# Antibody Fv design against a Staphylococcus helix-turn-helix protein

The target is a helix-turn-helix domain-containing protein from Staphylococcus.

Target sequence: MIERHKKLIKLFLSNPYTYLSANEIAEYLNVSNRTVRNDIKILNDKFENTIIKSAKSKGYVLNNQ

Starting Fv, with heavy chain (HC) and light chain (LC) each numbered sequentially: VH: QVQLQQSGPDVVRPGVSVKISCKGSGYTFTDSYMHWVKQSHAKSLEWIGVIYPRDDDIKYNQKFKGKAAITVDKSSSTAYLELARLTSEDSAIYYCASGSVPSSMGYWGQGTSVTVSS VL: DIVLTQSPATLSVTPGDSVSLSCRASQTVGILFHWYQQKSHESPRLLIKYVFKLESGIPSRFSGSGSGTDFTLSINSVETEDFGMYFCQQRYGDQITFGAGTKLELK

The predicted pose of the binder on its target:
Amino acid sequence: MIERHKKLIKLFLSNPYTYLSANEIAEYLNVSNRTVRNDIKILNDKFENTIIKSAKSKGYVLNNQ
Amino acid sequence: QVQLQQSGPDVVRPGVSVKISCKGSGYTFTDSYMHWVKQSHAKSLEWIGVIYPRDDDIKYNQKFKGKAAITVDKSSSTAYLELARLTSEDSAIYYCASGSVPSSMGYWGQGTSVTVSS
Amino acid sequence: DIVLTQSPATLSVTPGDSVSLSCRASQTVGILFHWYQQKSHESPRLLIKYVFKLESGIPSRFSGSGSGTDFTLSINSVETEDFGMYFCQQRYGDQITFGAGTKLELK
Repeated sequence: MIERHKKLIKLFLSNPYTYLSANEIAEYLNVSNRTVRNDIKILNDKFENTIIKSAKSKGYVLNNQ
Repeated sequence: QVQLQQSGPDVVRPGVSVKISCKGSGYTFTDSYMHWVKQSHAKSLEWIGVIYPRDDDIKYNQKFKGKAAITVDKSSSTAYLELARLTSEDSAIYYCASGSVPSSMGYWGQGTSVTVSS
Repeated sequence: DIVLTQSPATLSVTPGDSVSLSCRASQTVGILFHWYQQKSHESPRLLIKYVFKLESGIPSRFSGSGSGTDFTLSINSVETEDFGMYFCQQRYGDQITFGAGTKLELK
């Protein structure tokens, strides 16, 4: 697993109830919004589950189900 | 360049309302969050609320529910803060502030002084 | 509501001193934690985002650190232009709060 993906997982685990926008994640990681969306897709695919869910204008949050 | 131009100072009597304007330029108004922040004479900052103009999604500080109303006019790229039933405790400088994300405020207006005088 | 407690309330220094300003949260907050500077008769200015990330145009003598409940703004070798108020700010859920500020002033 690449370091950026580890950092992304740690970010969501430390913010389990807070929605993070793609822009916020991108600024924190120093990457593009597209990279953030792709990284989340890769992580969800890797775990064969939606571990990070999206909510339209709210952004992304850890899926606690 | 991003600019937030606020309406001029207001001196008002207790019990009336005031409406402050904030015109944004130099950016796409509907792609940014617009916040309102109160600064009292003690220099403390209090967040009043935020609007996302694209979909009119508004969140208020619970303390200001019933006191403050935030609106936008997308066609003029202008945000508004209305303060109701003013008291001396509402005397402050009010700022609009914008950001590309909901958690931080990268650009600030010059502030609007509101003085509630009996 | 998450309360941010800044200390000290006032910090008197001589230019060239290095200082640290403290902000403590009443509960754990994530990385949505930012610092603002406000000079006399000016609007606030975003200084540091996401605990440690300097906003564009901010001198490298400023740095941020911390996690959980304890956060620090550090200024290495204070310059006369740095005097003013410093506020911490966080977002948790849909609510934003500010600290009461630390005044940095000439000794």

All structures here are computed, so every binding effect is a prediction rather than a measurement.

## 1. HC G106A

HC Gly106, in CDR-H3, has no stable contact with the target. Per the model, G106A probably leaves recognition of the target about the same. Alanine makes no stable contact either, so the added methyl group seems to matter little. The starting design remains the current lead.

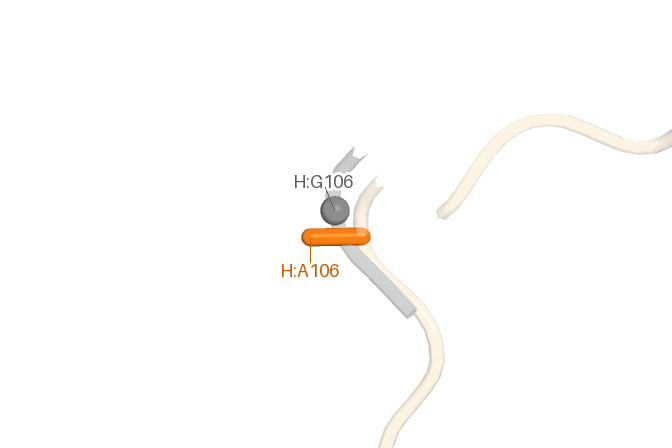
HC G106A, with the old residue in gray and the new in orange; target residues, blue in these close-ups, are too distant to be drawn. These views use one predicted model apiece and draw its polar contacts as dashes; a bond that most other predictions lack is treated as absent in the text.

## 2. LC R91K

LC Arg91, in CDR-L3, forms a salt bridge with Glu24 on a target helix. Model output for R91K: greatly improved binding to the target.

Lys91 gives up the bridge and only grazes target Thr18 and Tyr19, while HC Ser100 loses its backbone hydrogen bond to target Asn23. These contacts do not explain the gain, though the slimmer lysine may fit more easily beside the target loop. This mutant becomes the current lead.

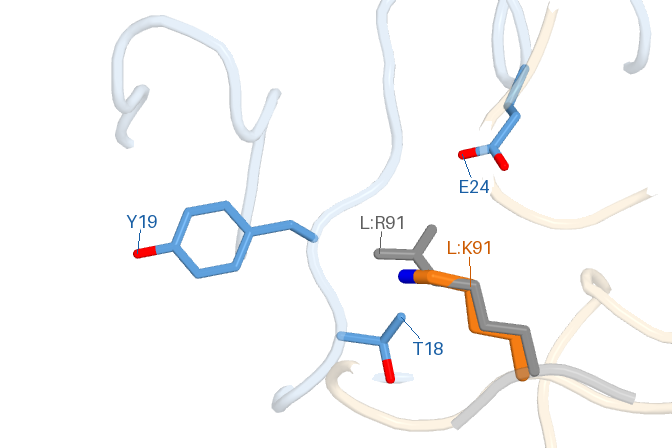
LC R91K with target Thr18, Tyr19 and Glu24.

## 3. LC V29A + K91R

LC Val29, in CDR-L1, has no stable target contact, and LC Lys91 lightly touches target Thr18 and Tyr19. Logged V29A + K91R. Predicted affinity for the target: greatly worsened.

Ala29 also stays off the target. Arg91 regains the Glu24 salt bridge and hydrogen-bonds to the Tyr19 backbone, but HC Pro102 loses its packing against target Ser21. Undoing the previous replacement could account for the drop, although Ala29 may contribute. Neither replacement is kept.

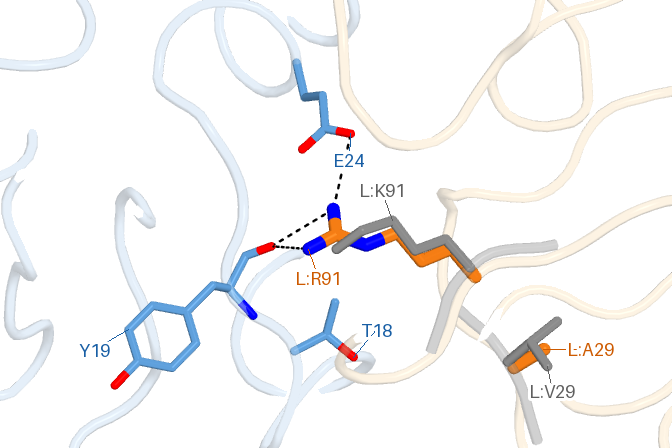
LC V29A + K91R with target Thr18, Tyr19 and Glu24.

## 4. LC K49S

LC Lys49 is a framework residue that forms a salt bridge with Glu27 on the target helix. Per the model, K49S probably impairs recognition of the target severely.

The mutant has no reliable modeled pose. Serine is short and uncharged, so the likely cost is the loss of a positive partner for Glu27. The current lead keeps Lys49.

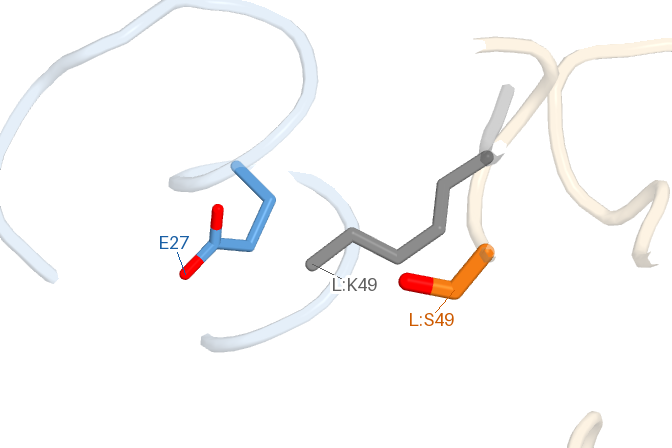
LC K49S with target Glu27.

## 5. HC V101E

HC Val101, in CDR-H3, packs against target Asn23 and Glu24. Model output for V101E: greatly impaired binding to the target.

The model cannot place this mutant with confidence. Glutamate would put a negative charge near target Glu24 and Glu27, and repulsion is a plausible cause. Val101 stays.

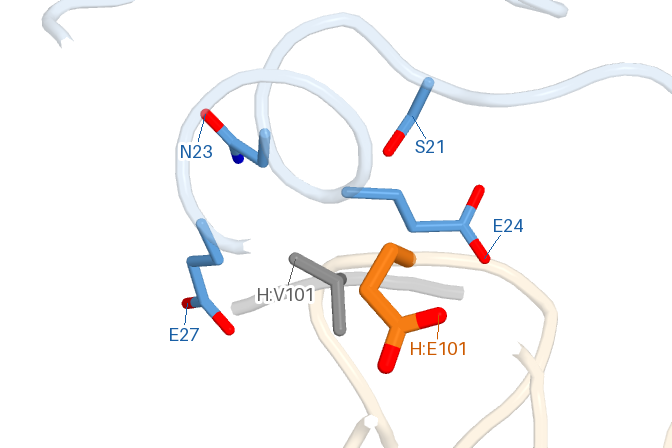
HC V101E with target Ser21, Asn23, Glu24 and Glu27.

## 6. HC D57Y + LC D94E

HC Asp57, in CDR-H2, just brushes target Ser57, and LC Asp94, in CDR-L3, has no stable contact. Logged D57Y + D94E. Predicted affinity for the target: improved.

HC Tyr57 packs against target Ser57 and the strand residue Lys58, which LC Glu94 also reaches. Nearby, HC Tyr33 gains a hydrogen bond to the Ser57 backbone, and HC Asp55 now packs against and hydrogen-bonds to that serine. The larger side chains appear to establish a second patch away from the acidic helix, though their shares cannot be separated. The mutant becomes the current lead.

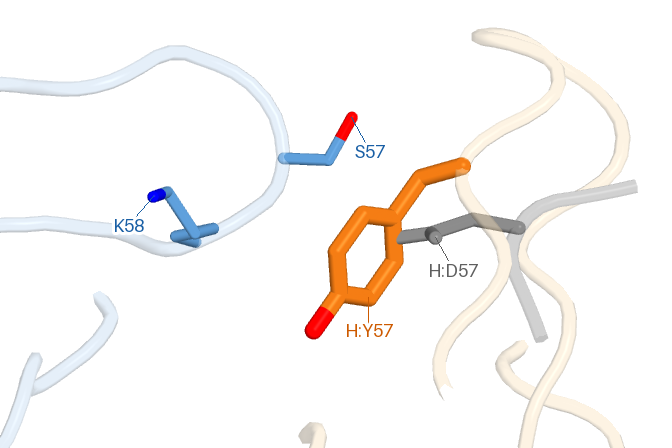
HC D57Y with target Ser57 and Lys58.

## 7. HC D55T + LC Y50M

HC Asp55, in CDR-H2, packs against and hydrogen-bonds to target Ser57. LC Tyr50, in CDR-L2, lies against target Glu24, Glu27 and Tyr28 and hydrogen-bonds to Glu27. Per the model, D55T + Y50M probably impairs recognition of the target severely.

Thr55 keeps a hydrogen bond to Ser57 and packs against target Lys56. Met50 covers the same residues as tyrosine but loses the Glu27 hydrogen bond. LC Lys53 also loses its bond to the target Tyr28 backbone, while LC Glu94 gains a salt bridge with target Lys58. The missing tyrosine hydroxyl or the missing aspartate charge could be responsible. Both replacements are dropped.

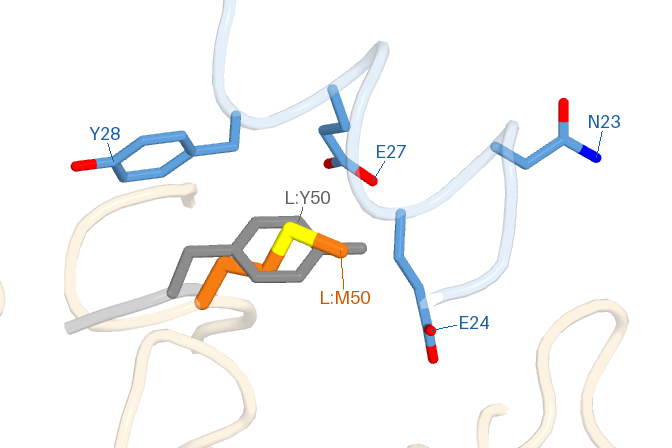
LC Y50M with target Asn23, Glu24, Glu27 and Tyr28.

## 8. HC S103V + LC L32V

HC Ser103, in CDR-H3, hydrogen-bonds to target Glu24 through both backbone and side chain. LC Leu32, in CDR-L1, packs against target Thr18, Leu20 and Glu24. Model output for S103V + L32V: greatly impaired binding to the target.

No dependable pose emerges. Valine has no hydroxyl to offer Glu24 at HC 103 and less reach than leucine at LC 32, and either change could undermine the fit. The current lead stands.

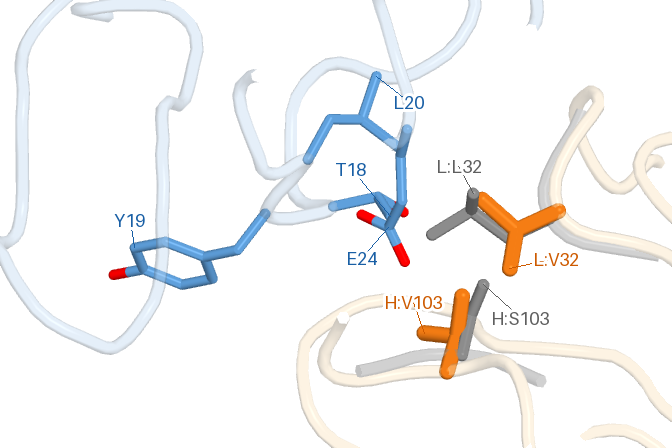
HC S103V + LC L32V with target Thr18, Tyr19, Leu20 and Glu24.

## 9. LC K91R

In the current lead, LC Lys91 hydrogen-bonds to the backbone of target Tyr19. Logged K91R, this time alone. Predicted affinity for the target: worsened.

Arg91 only grazes target Thr18, Tyr19 and Glu24, and both HC Tyr57 and LC Glu94 lose their packing against target Lys58. Arginine thus fares worse with or without a Glu24 salt bridge, suggesting that its bulkier tip disturbs how neighboring loops sit. Lys91 stays.

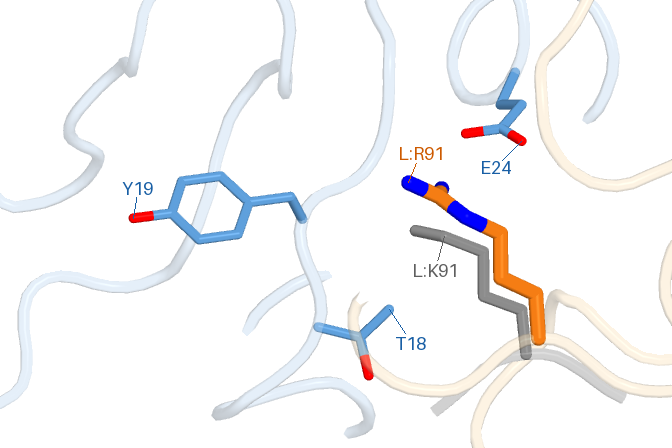
LC K91R with target Thr18, Tyr19 and Glu24.

## 10. HC S100Q + LC K53R

HC Ser100, in CDR-H3, lightly touches target Asn23 and Glu27. LC Lys53, in CDR-L2, packs against target Glu27 and Tyr28 and hydrogen-bonds to their backbones and to Asn30. Per the model, S100Q + K53R probably impairs recognition of the target.

Gln100 only brushes Asn23. Arg53 retains the backbone bonds but loses the packing and the Asn30 bond. Lysine may suit the end of this helix better, although an effect of Gln100 cannot be excluded. Neither replacement is carried forward.

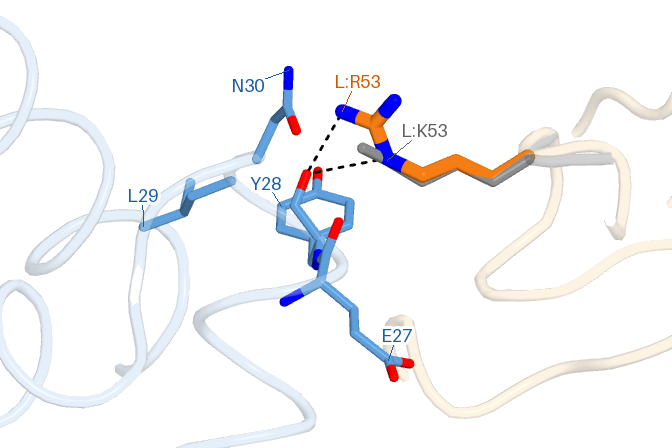
LC K53R with target Glu27, Tyr28, Leu29 and Asn30.

## 11. HC Y33F + D55Q

HC Tyr33, in CDR-H1, hydrogen-bonds to the backbone of target Ser57, and HC Asp55 packs against and hydrogen-bonds to the same residue. Model output for Y33F + D55Q: impaired binding to the target.

Phe33, lacking the hydroxyl, has no stable contact. Gln55 keeps the aspartate's contacts and adds a bond to the Ser57 backbone, but removes a negative charge near target Lys56. Either loss might outweigh the new bond. The current lead is unchanged.

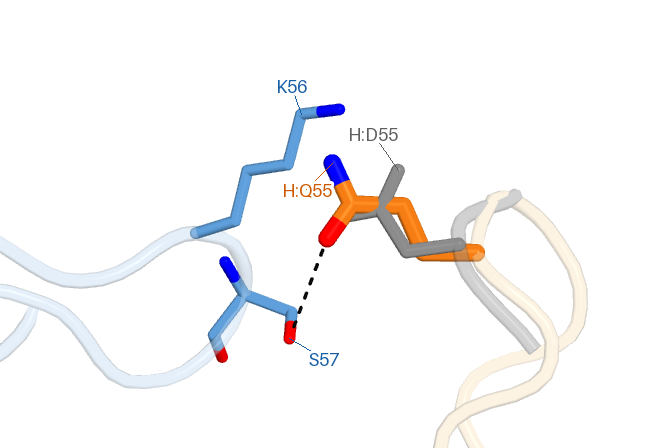
HC D55Q with target Lys56 and Ser57.

## 12. HC P102H + LC Y50S

HC Pro102, in CDR-H3, packs against target Ser21 and Glu24. LC Tyr50 covers target Glu24, Glu27 and Tyr28 and hydrogen-bonds to Glu27. Logged P102H + Y50S. Predicted affinity for the target: greatly worsened.

The model finds no convincing pose. Serine cannot cover the helix as an aromatic ring does, and histidine trades a compact, loop-stiffening residue for a bulkier one. Both are plausible causes, and both replacements are discarded.

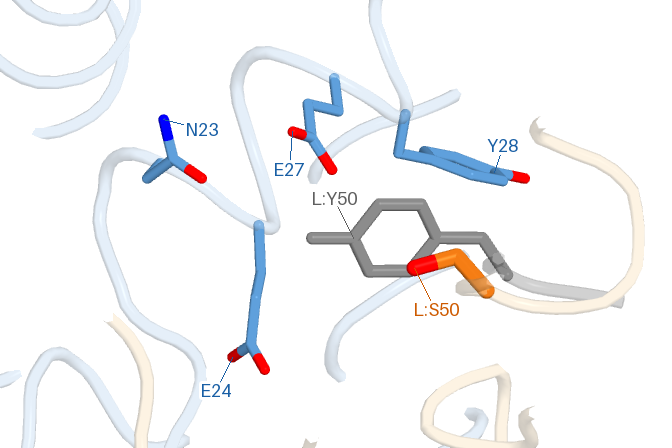
LC Y50S with target Asn23, Glu24, Glu27 and Tyr28.

## 13. LC I31V + L32F

LC Ile31, in CDR-L1, packs against target Leu11 and Tyr28, and its backbone hydrogen-bonds to Asn15. LC Leu32 rests against target Thr18, Leu20 and Glu24. Per the model, I31V + L32F probably impairs recognition of the target severely.

The mutant's placement is too uncertain to assign contacts. Valine may leave a gap in this largely hydrophobic patch, and phenylalanine may crowd it. A smaller and a larger residue at LC 32 both accompany steep predicted losses, hinting at a close fit, but neither is tested alone. Ile31 and Leu32 stay.

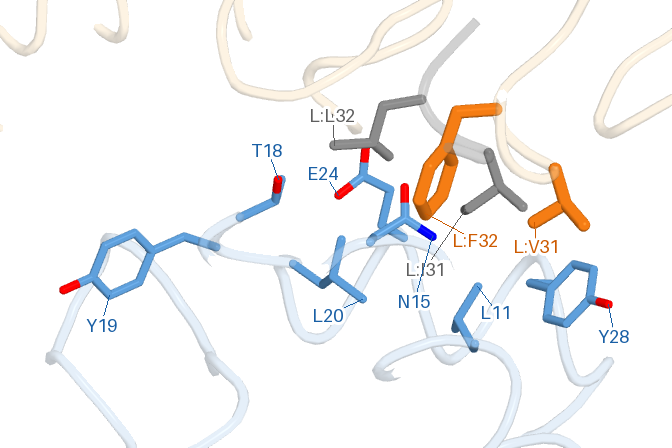
LC I31V + L32F with target Leu11, Asn15, Thr18, Tyr19, Leu20, Glu24 and Tyr28.

## 14. HC V101I

HC Val101 sits against Asn23 and Glu24 on the target helix. Model output for V101I: impaired binding to the target.

Ile101 packs against the same residues, so the contacts offer no explanation. Since the longer glutamate also fares poorly, space may be limited here, with negative charge an added penalty. The current lead keeps valine.

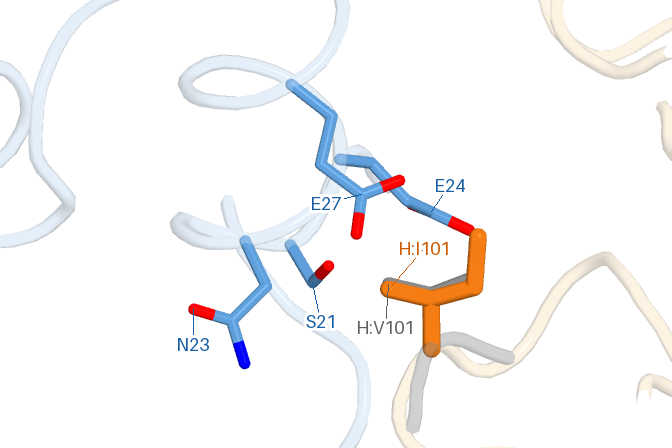
HC V101I with target Ser21, Asn23, Glu24 and Glu27.

## 15. LC E94W

LC Glu94 packs against target Lys58. Logged E94W. Predicted affinity for the target: greatly worsened.

Trp94 makes no stable contact, and HC Tyr33 and HC Asp55 both lose their hold on target Ser57. A bulky, neutral ring seems a poor substitute for a flexible acid beside Lys58, and it may unsettle the whole patch. Glu94 stays.

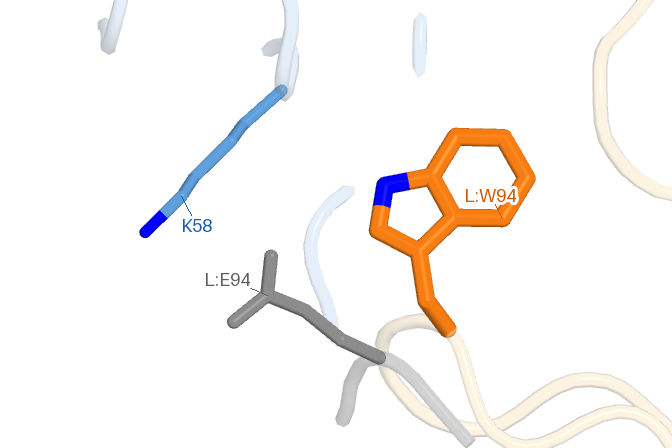
LC E94W with target Lys58.

## 16. HC S100R + LC G93K

HC Ser100 grazes target Asn23 and Glu27, and LC Gly93, in CDR-L3, hydrogen-bonds through its backbone to target Thr18. Per the model, S100R + G93K probably enhances recognition of the target.

Arg100 only brushes Asn23. Lys93 keeps the Thr18 bond and adds packing against target Tyr17, while HC Asp55 gains packing and a salt bridge with target Lys56. Lysine's long chain against the aromatic ring may help, as may extra positive charge near the acidic helix, but neither replacement is isolated. This mutant becomes the current lead.

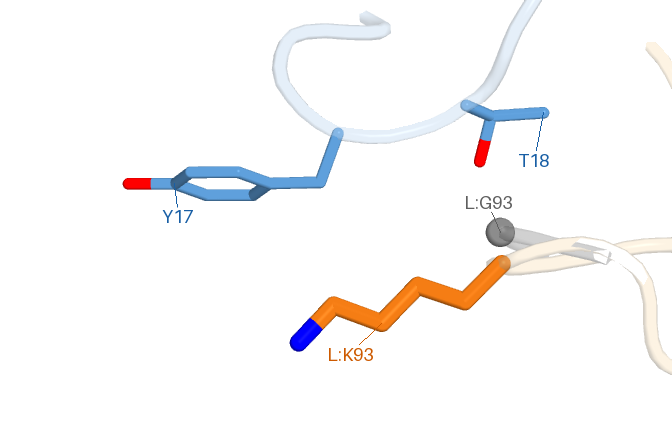
LC G93K with target Tyr17 and Thr18.

## Final design and what the target wants

The best design carries HC D57Y + S100R and LC R91K + G93K + D94E. It has a confidently modeled interface and is predicted to bind far better than the starting Fv.

Final sequence: VH: QVQLQQSGPDVVRPGVSVKISCKGSGYTFTDSYMHWVKQSHAKSLEWIGVIYPRDDYIKYNQKFKGKAAITVDKSSSTAYLELARLTSEDSAIYYCASGRVPSSMGYWGQGTSVTVSS VL: DIVLTQSPATLSVTPGDSVSLSCRASQTVGILFHWYQQKSHESPRLLIKYVFKLESGIPSRFSGSGSGTDFTLSINSVETEDFGMYFCQQKYKEQITFGAGTKLELK

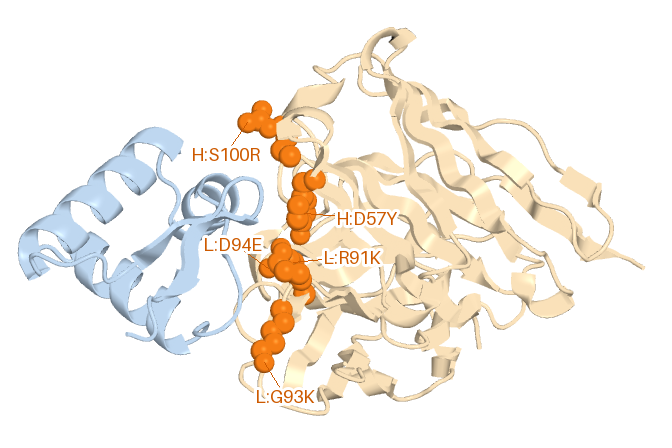
The whole final complex, with the target in pale blue, the binder in pale orange and side chains that differ from the start as orange spheres.

At the target helix bearing Glu24, Glu27 and Tyr28, the predictions favor positive charge, hydrogen-bond donors and compact packing. LC Lys49 pairs with Glu27, LC Tyr50 supplies a ring and a hydroxyl, and LC Lys53 bonds to the helix backbone. HC Ser103 hydrogen-bonds to Glu24, with HC Val101 and Pro102 fitted alongside. Next door, target Leu11, Leu20 and Tyr28 appear to suit the aliphatic LC Ile31 and Leu32, with LC Phe52 also against Tyr28.

Along the target loop from Tyr17 to Tyr19, the predictions favor lysine over arginine at LC 91, with LC Tyr92 and Lys93 resting against Tyr17. Around target Lys56, Ser57 and Lys58, they favor acids and tyrosines: HC Tyr33, Tyr52, Asp55 and Tyr57, plus LC Glu94. Many of these preferences rest on paired replacements or modeled contacts alone, so they are less certain than those tested singly.

The clearest things to avoid, according to the predictions, are removing the charge at LC 49, placing an acid or a larger residue at HC 101, and putting tryptophan at LC 94. Arginine at LC 91 is also disfavored, even when it forms a salt bridge with target Glu24.